# Tuning an antibody against the ABLIM3 headpiece

The target was the headpiece (HP) domain of human actin-binding LIM protein 3: MREYKIYPYELLLVTTRGRNRLPKDVDRTRLERHLSQEEFYQVFGMTISEFDRLALWKRNELKKQARLF

The starting binder was an antibody Fv: VH: QVQLVQSGAEVKKPGASVKVSCKASGYTFEDYFMHWVRQAPGQGLEWMGRIMPASGDTKYAPRLQDRVTMTRDTSTSTVYMELSSLRSEDTAVYYCARNGFFLPSGLDVWGQGTTVTVSS VL: DVVMTQSPLSLPVTLGQPASISCKSSQSLLSPLGEDLLNWFQQRPGQSPRRLIYKASDRDSGVPDRFSGSGSGTDFTLKISRVEAEDVGVYYCMQNIGITPTFGQGTRLEIK

Predicted starting complex, target first:
């Protein structure tokens, strides 16, 4: 039931400025869901469906490497 | 100590199928995609597809998707590539190669290769 | 598909001299993470390919420091500062920014 508005990767980055710079309508626990399918693949090297079949700890490690955690 | 060991050479007639195995050791099998790449004699490298061992999900090269099937057996850490309706142009060395989930790099470890010869 | 074009296709080199191999892609390999998803492989005669370089410039473990990669976007270079006899073989670039990885045609390095 969750709907995720698509944002460019640059607007979803967790930077030294903190999460307060994120768009107001993002799910801060699921930042990666706000990527287009194309950018998701370019960032993670896999599709969203493949990513969702990973264990939680592995998904979190990938999000951390992508600065979306 | 990471190793990918492939099954032995095959000689096939046109129209047959071949199934090549790739046994992984020295790492957590489910943490890496497994790719297949082939090389015809004197030619370059052609990507055939990949499998995600944890789930069995596959992606195939469009040119081959009607004829290639990749499967895995997690209990033996082995990936299989099956190519059907063989033609003489399928004569090649077939390689498995892994790609990590945590690394943005491609194909860091390769198997030794399996020669498949298709001749009448 | 992203087209990868290598030059030269044949590269005779004198032992101890530098070598340079070019790889050009039909579209940018720069990921949103700011990394160029370009890899270099060496295939010695009779052997399987071995990865040398990933992310355009990162050397794999165990690869001698005489190998270096450079470039960004669509233009990439593999350099060998001093060619040794063991460097004979074919060198391939590969992109993995898209779902379908693609390779360059290969550059055959030979000692003249």
């Amino acid at each position: 039931m969750r709907e995720y508005k698509i944002y460019p990767y640059e607007l979803l980055l967790v930077t030294t400025r903190g999460r307060n710079r994120l768009p107001k309508d993002v799910d801060r626990t699921r930042l990666e869901r706000h990527l287009s399918q194309e950018e998701f693949y370019q960032v993670f090297g896999m599709t969203i469906s493949e990513f969702d079949r990973l264990a939680l700890w592995k998904r979190n490690e990938l999000k951390k490497q992508a600065r979306l955690f | 100590q990471v190793q990918l060991v492939q099954s032995g050479a095959e000689v096939k007639k046109p129209g047959a199928s071949v199934k090549v195995s790739c046994k992984a050791s020295g790492y957590t099998f489910e943490d890496y995609f497994m790719h297949w790449v082939r090389q015809a004699p004197g030619q370059g490298l052609e990507w055939m597809g990949r499998i995600m061992p944890a789930s069995g999900d596959t992606k195939y090269a469009p040119r081959l998707q009607d004829r290639v099937t990749m499967t895995r057996d997690t209990s033996t850490s082995t990936v299989y590539m099956e190519l059907s309706s063989l033609r003489s142009e399928d004569t090649a060395v077939y390689y498995c190669a892994r790609n990590g989930f945590f690394l943005p790099s491609g194909l860091d470890v390769w198997g030794q290769g399996t020669t498949v010869t298709v001749s009448s | 598909d992203v087209v990868m074009t290598q030059s030269p296709l044949s590269l005779p080199v004198t032992l101890g001299q530098p070598a340079s191999i070019s790889c050009k892609s039909s579209q940018s390999l720069l990921s949103p993470l700011g990394e160029d998803l370009l890899n270099w492989f060496q295939q010695r005669p009779g052997q399987s390919p071995r990865r040398l370089i990933y992310k355009a410039s990162d050397r794999d473990s165990g690869v001698p420091d005489r190998f270096s990669g450079s470039g960004s976007g669509t233009d990439f270079t593999l350099k060998i500062s001093r060619v040794e006899a063991e460097d004979v073989g074919v060198y391939y670039c590969m992109q993995n920014i898209g779902i379908t990885p693609t390779f360059g045609q290969g550059t055959r390095l030979e000692i003249k």

The site combined a largely hydrophobic stretch of the target, Y41 through M46, with Y9, L54, L62 and the charged residues E50, R53 and K58. At the start, heavy-chain CDR-H2 faced E50 and R53, CDR-H3 laid phenylalanines against M46, L54 and L62, and the light chain covered Y9 and Y41 through V43.

Antibody residues are labelled heavy-chain or light-chain and numbered sequentially along each chain; unlabelled residues belong to the target. All structures and outcomes here came from computation, and none was measured in an experiment. Each step changed the best design so far, called the incumbent.

## 1. Heavy-chain M52N

With heavy-chain M52N, the design ranked worse than the start. The CDR-H2 methionine had rested against E50 and L54, whereas asparagine only grazed L54. New contacts elsewhere, including backbone hydrogen bonds with Y41 and Q65, did not compensate. A short polar amide was probably a poor substitute for a nonpolar side chain here, and the starting design remained the incumbent.

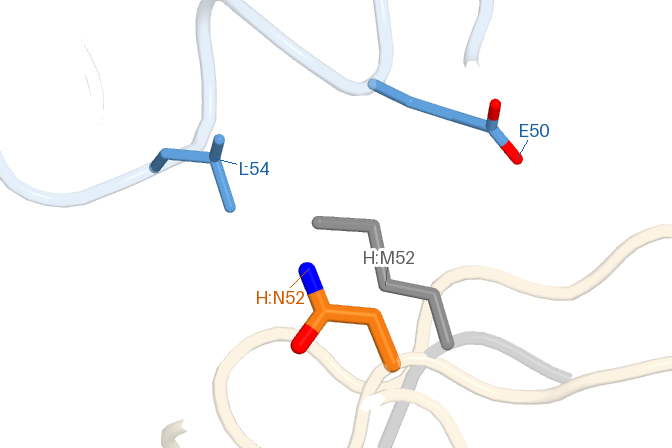
Heavy-chain M52N, with the old side chain in gray, the new one in orange and target E50 and L54 in blue. The close-ups each come from a single predicted structure, whose polar contacts are dashed; the discussion ignores those that don't recur across predictions.

## 2. Light-chain P32V

Light-chain P32V gave a better predicted binder, which became the incumbent. In CDR-L1, proline had touched Y9, E39, Q42 and V43. Valine let go of V43 but added a backbone hydrogen bond with Q42. Light-chain S31 also reached Q42, and heavy-chain F102 met F44. Replacing proline frees a backbone NH and relaxes the local geometry, which may have helped the loop settle against this helix.

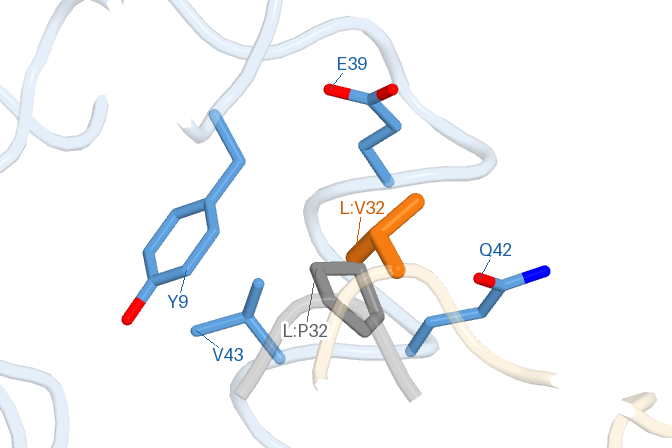
Light-chain P32V beside target Y9, E39, Q42 and V43.

## 3. Heavy-chain S55T, light-chain G98Q and I99L

Heavy-chain S55T combined with light-chain G98Q and I99L scored above the incumbent, and all three were carried forward. In CDR-H2, threonine kept serine's packing and backbone hydrogen bond with R53. In CDR-L3, glutamine skimmed Y41 as glycine had, and leucine took over isoleucine's place against that residue. Elsewhere, some packing on E50 and L54 was lost. These contacts did not explain the gain, and no single change could be credited.

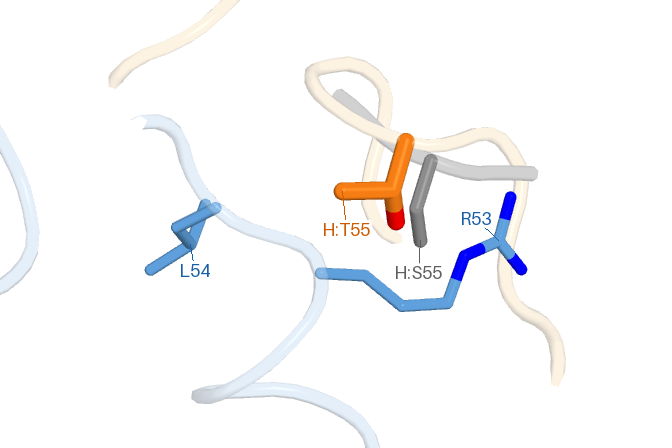
Heavy-chain S55T with target R53 and L54.

## 4. Heavy-chain M52I and N99G, light-chain D36N

For heavy-chain M52I and N99G plus light-chain D36N, the predicted effect was about neutral, so the incumbent stayed. Isoleucine retained methionine's contact with E50 but not with M46, while the other two positions, in CDR-H3 and CDR-L1, had no lasting target contact before or after. Heavy-chain packing grew around G45 and L54 and receded from F44 and L62, possibly an even trade.

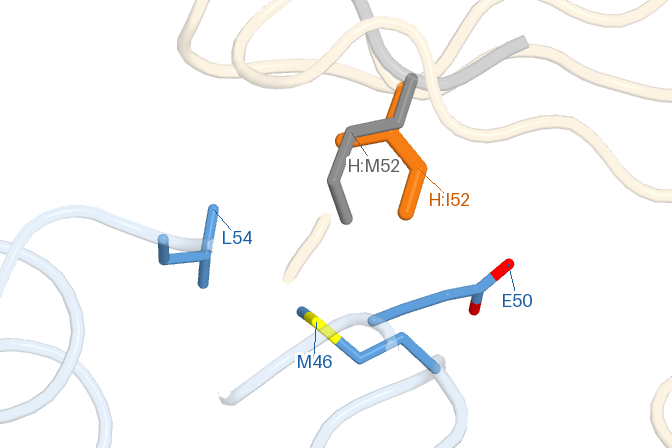
Heavy-chain M52I near target M46, E50 and L54.

## 5. Heavy-chain E30T and M52I, light-chain D36N

Heavy-chain E30T and M52I with light-chain D36N were disfavored by the calculation and dropped. Isoleucine again touched only E50, and neither of the other positions steadily engaged the target. The gains at G45 and L54 recurred, but heavy-chain F102 lost V43 and F44, and heavy-chain L103 lost Y41. Looser CDR-H3 packing may have been the cost, though it could not be traced to one change.

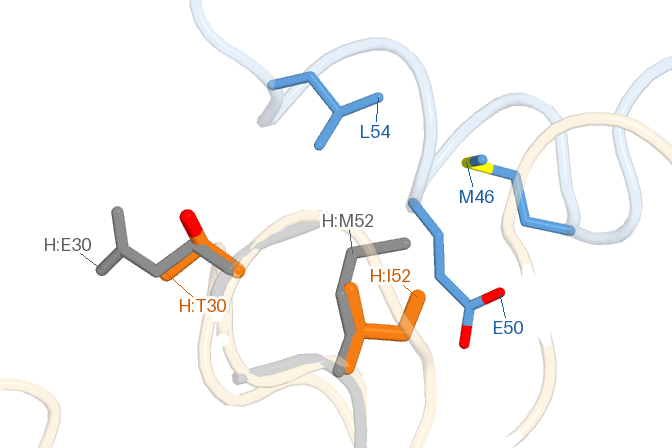
Heavy-chain M52I and E30T, shown with target M46, E50 and L54.

## 6. Heavy-chain T55D

Heavy-chain T55D scored far below the incumbent and was discarded. Aspartate formed a salt bridge with R53 in place of threonine's backbone hydrogen bond. However, heavy-chain D57 now lay close to the like-charged E50, heavy-chain M52 lost M46, and heavy-chain F102 lost V43 and F44. The extra carboxylate plausibly crowded an already acidic neighborhood.

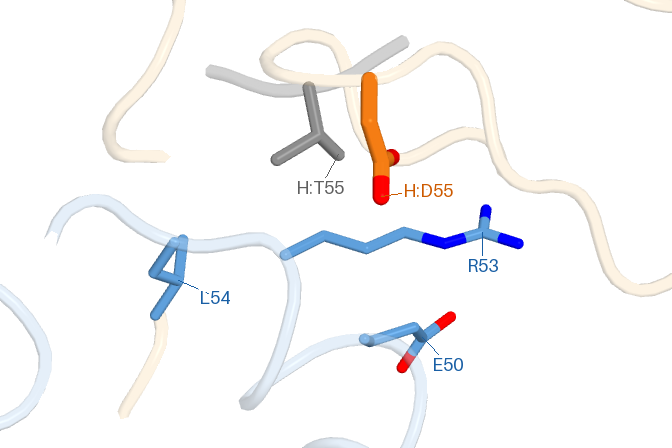
Heavy-chain T55D among target E50, R53 and L54.

## 7. Heavy-chain T55S, light-chain V32P and L99I

Heavy-chain T55S with light-chain V32P and L99I restored three starting residues and produced a much poorer predicted binder. Serine and isoleucine made the same contacts as the residues they replaced. Proline picked up Y9 and V43 but gave up the backbone hydrogen bond with Q42, and heavy-chain F101 came away from M46, K58 and L62. The result agreed with step 2, without isolating the proline. The incumbent stood.

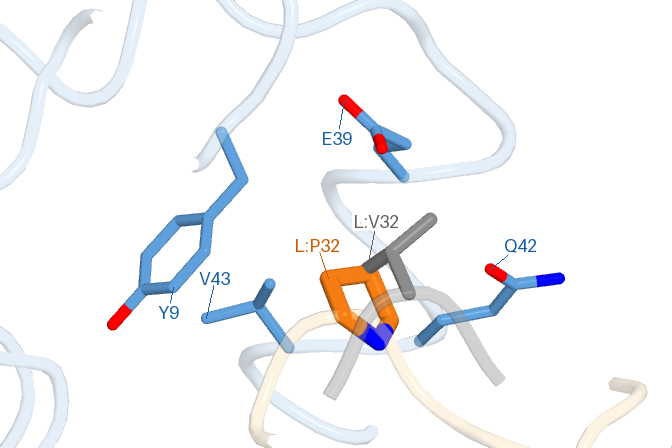
Light-chain V32P with target Y9, E39, Q42 and V43.

## 8. Heavy-chain M52I, N99G and P104A

Together, heavy-chain M52I, N99G and P104A ranked slightly better and formed the new incumbent. Neither CDR-H3 position held a steady target contact in either form. As in steps 4 and 5, isoleucine kept E50 and released M46, heavy-chain F33 gained G45, and heavy-chain T55 and F101 gained L54. This time CDR-H3 kept its other contacts. Glycine and alanine may have given the loop room to adjust, but the small benefit belonged to the combination.

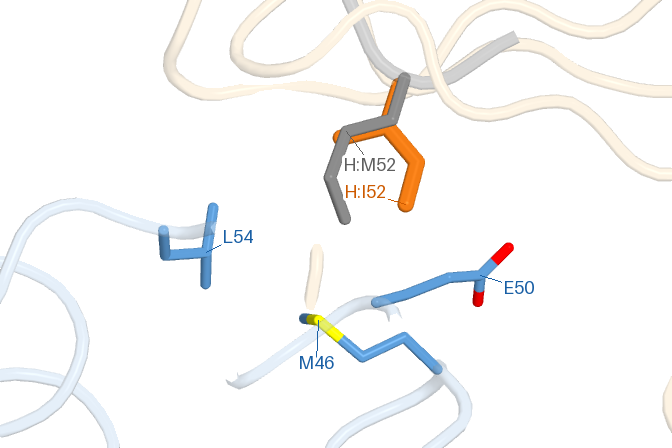
Heavy-chain M52I alongside target M46, E50 and L54.

## 9. Heavy-chain R50K

Heavy-chain R50K scored about level with the incumbent and was not kept. The CDR-H2 arginine had formed a salt bridge with E50, while lysine merely brushed Y41 and G45. The bridge from heavy-chain K59 to E50 vanished too. Losing both at so little cost suggested that these charge pairs contributed only modestly.

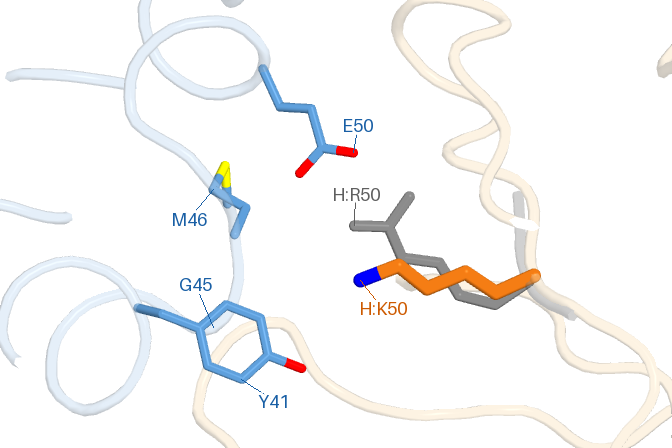
Heavy-chain R50K with target Y41, G45, M46 and E50.

## 10. Heavy-chain D31W

Heavy-chain D31W was neither favored nor disfavored by the calculation, and aspartate stayed. In CDR-H1 it had made a salt bridge with K58, whereas tryptophan only grazed W57 and K58. Heavy-chain K59 also lost E50. The bridges were perhaps too exposed to water to matter much.

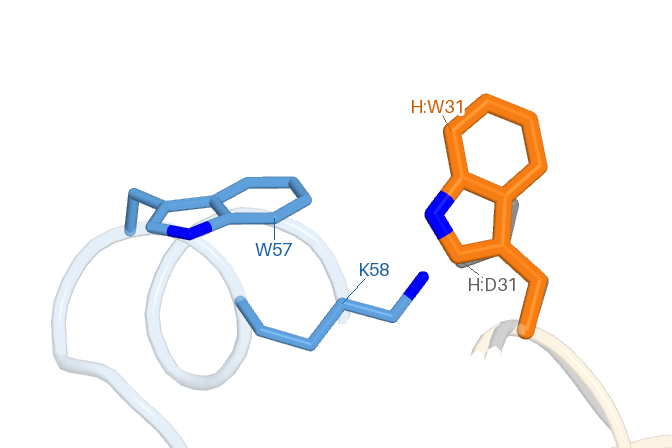
Heavy-chain D31W near target W57 and K58.

## 11. Heavy-chain L103W

The predicted effect of heavy-chain L103W was negative, so leucine remained. From CDR-H3 it had covered Y41, Q42 and G45. Tryptophan added a hydrogen bond to Y41 but lost Q42. Elsewhere, heavy-chain K59 released E50 and heavy-chain D31 approached the like-charged E61. The bulkier ring may have shifted the fit at a greater cost than new hydrogen bonding could repay.

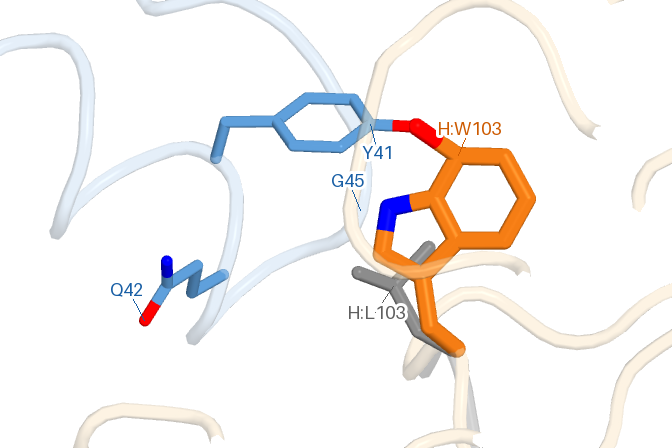
Heavy-chain L103W with target Y41, Q42 and G45.

## 12. Light-chain I97F

Light-chain I97F ranked about the same as the incumbent and was set aside. Both CDR-L3 side chains lay against Q42, so the ring apparently offered nothing extra. Light-chain Q98 lost a backbone hydrogen bond with Y41, and heavy-chain K59 again parted from E50.

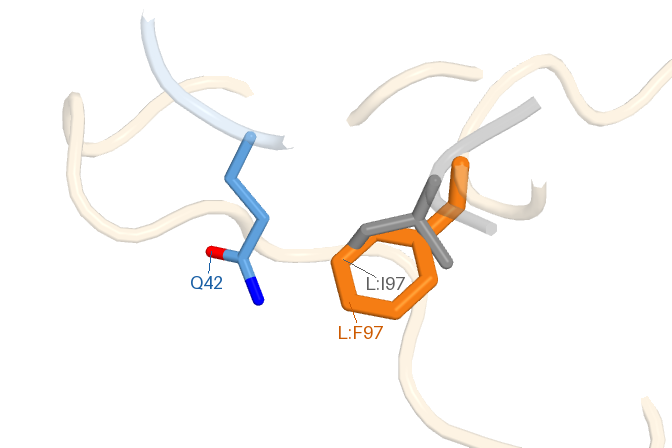
Light-chain I97F beside target Q42.

## 13. Heavy-chain K59Y

Heavy-chain K59Y gave a comparable predicted binder, leaving the incumbent in place. The CDR-H2 lysine's salt bridge with E50 disappeared, and tyrosine found no lasting partner, although light-chain L99 reached T47. This was a more direct sign that the bridge was dispensable.

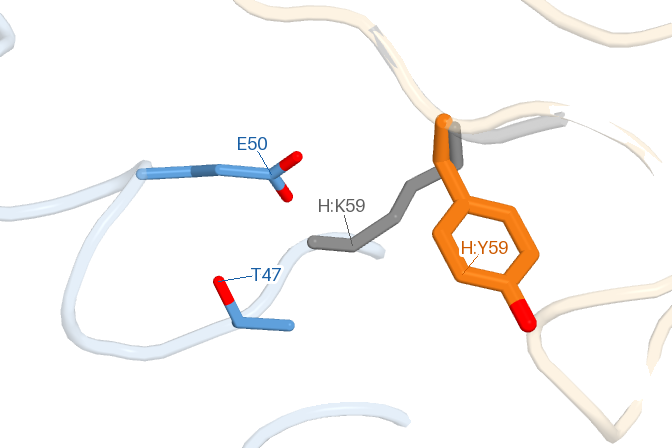
Heavy-chain K59Y with target T47 and E50.

## 14. Heavy-chain T55I and K59R, light-chain V32F

Heavy-chain T55I and K59R with light-chain V32F scored below the incumbent and were dropped. Isoleucine added contact with E50 and a backbone hydrogen bond with R53, and arginine preserved the E50 salt bridge. Phenylalanine kept the Q42 hydrogen bond but traded Y9 for E38. Heavy-chain L103 lost Q42, and heavy-chain D31 and D57 neared the acidic E61 and E50, respectively. Added bulk may have displaced the loops, though no single change could be blamed.

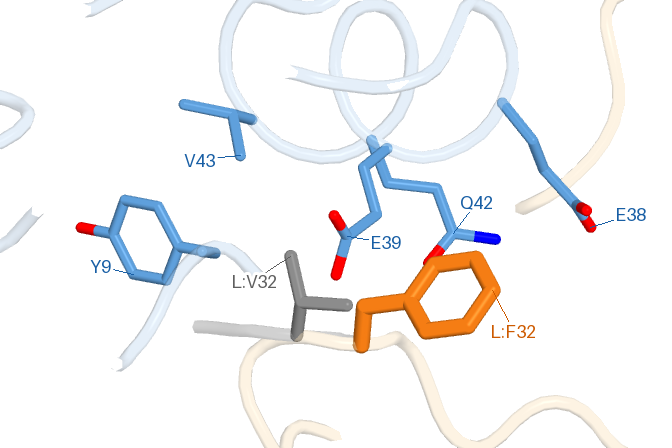
Light-chain V32F among target Y9, E38, E39, Q42 and V43.

## The final design

The best design came from step 8. It carried heavy-chain M52I, S55T, N99G and P104A with light-chain P32V, G98Q and I99L, ranked far better than the start, and had a confidently predicted interface.

Its sequence was: VH: QVQLVQSGAEVKKPGASVKVSCKASGYTFEDYFMHWVRQAPGQGLEWMGRIIPATGDTKYAPRLQDRVTMTRDTSTSTVYMELSSLRSEDTAVYYCARGGFFLASGLDVWGQGTTVTVSS VL: DVVMTQSPLSLPVTLGQPASISCKSSQSLLSVLGEDLLNWFQQRPGQSPRRLIYKASDRDSGVPDRFSGSGSGTDFTLKISRVEAEDVGVYYCMQNIQLTPTFGQGTRLEIK

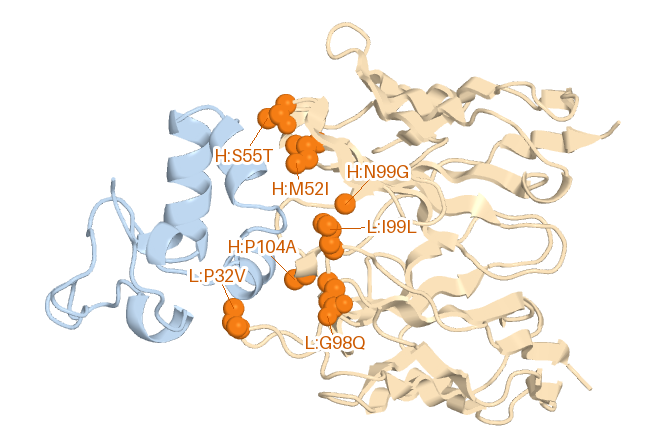
The whole final complex, with the target in pale blue, the binder in pale orange and side chains that differ from the start as orange spheres.

## What this target wants

The predictions favored a nonpolar CDR-H3 core. Heavy-chain F101 and F102, never varied, spanned V43, F44, M46, L54 and L62, while heavy-chain L103 covered Y41, Q42 and G45. Beside them, light-chain V32 supplied compact packing and a backbone hydrogen bond to Q42, with light-chain L33, I97 and L99 completing the nonpolar cover. In CDR-H2, the better designs had methionine or isoleucine at heavy-chain 52 and a small, neutral threonine at heavy-chain 55.

Salt bridges to E50 and K58 appeared expendable. The calculations argued against asparagine at heavy-chain 52, aspartate at heavy-chain 55, tryptophan at heavy-chain 103 and proline at light-chain 32.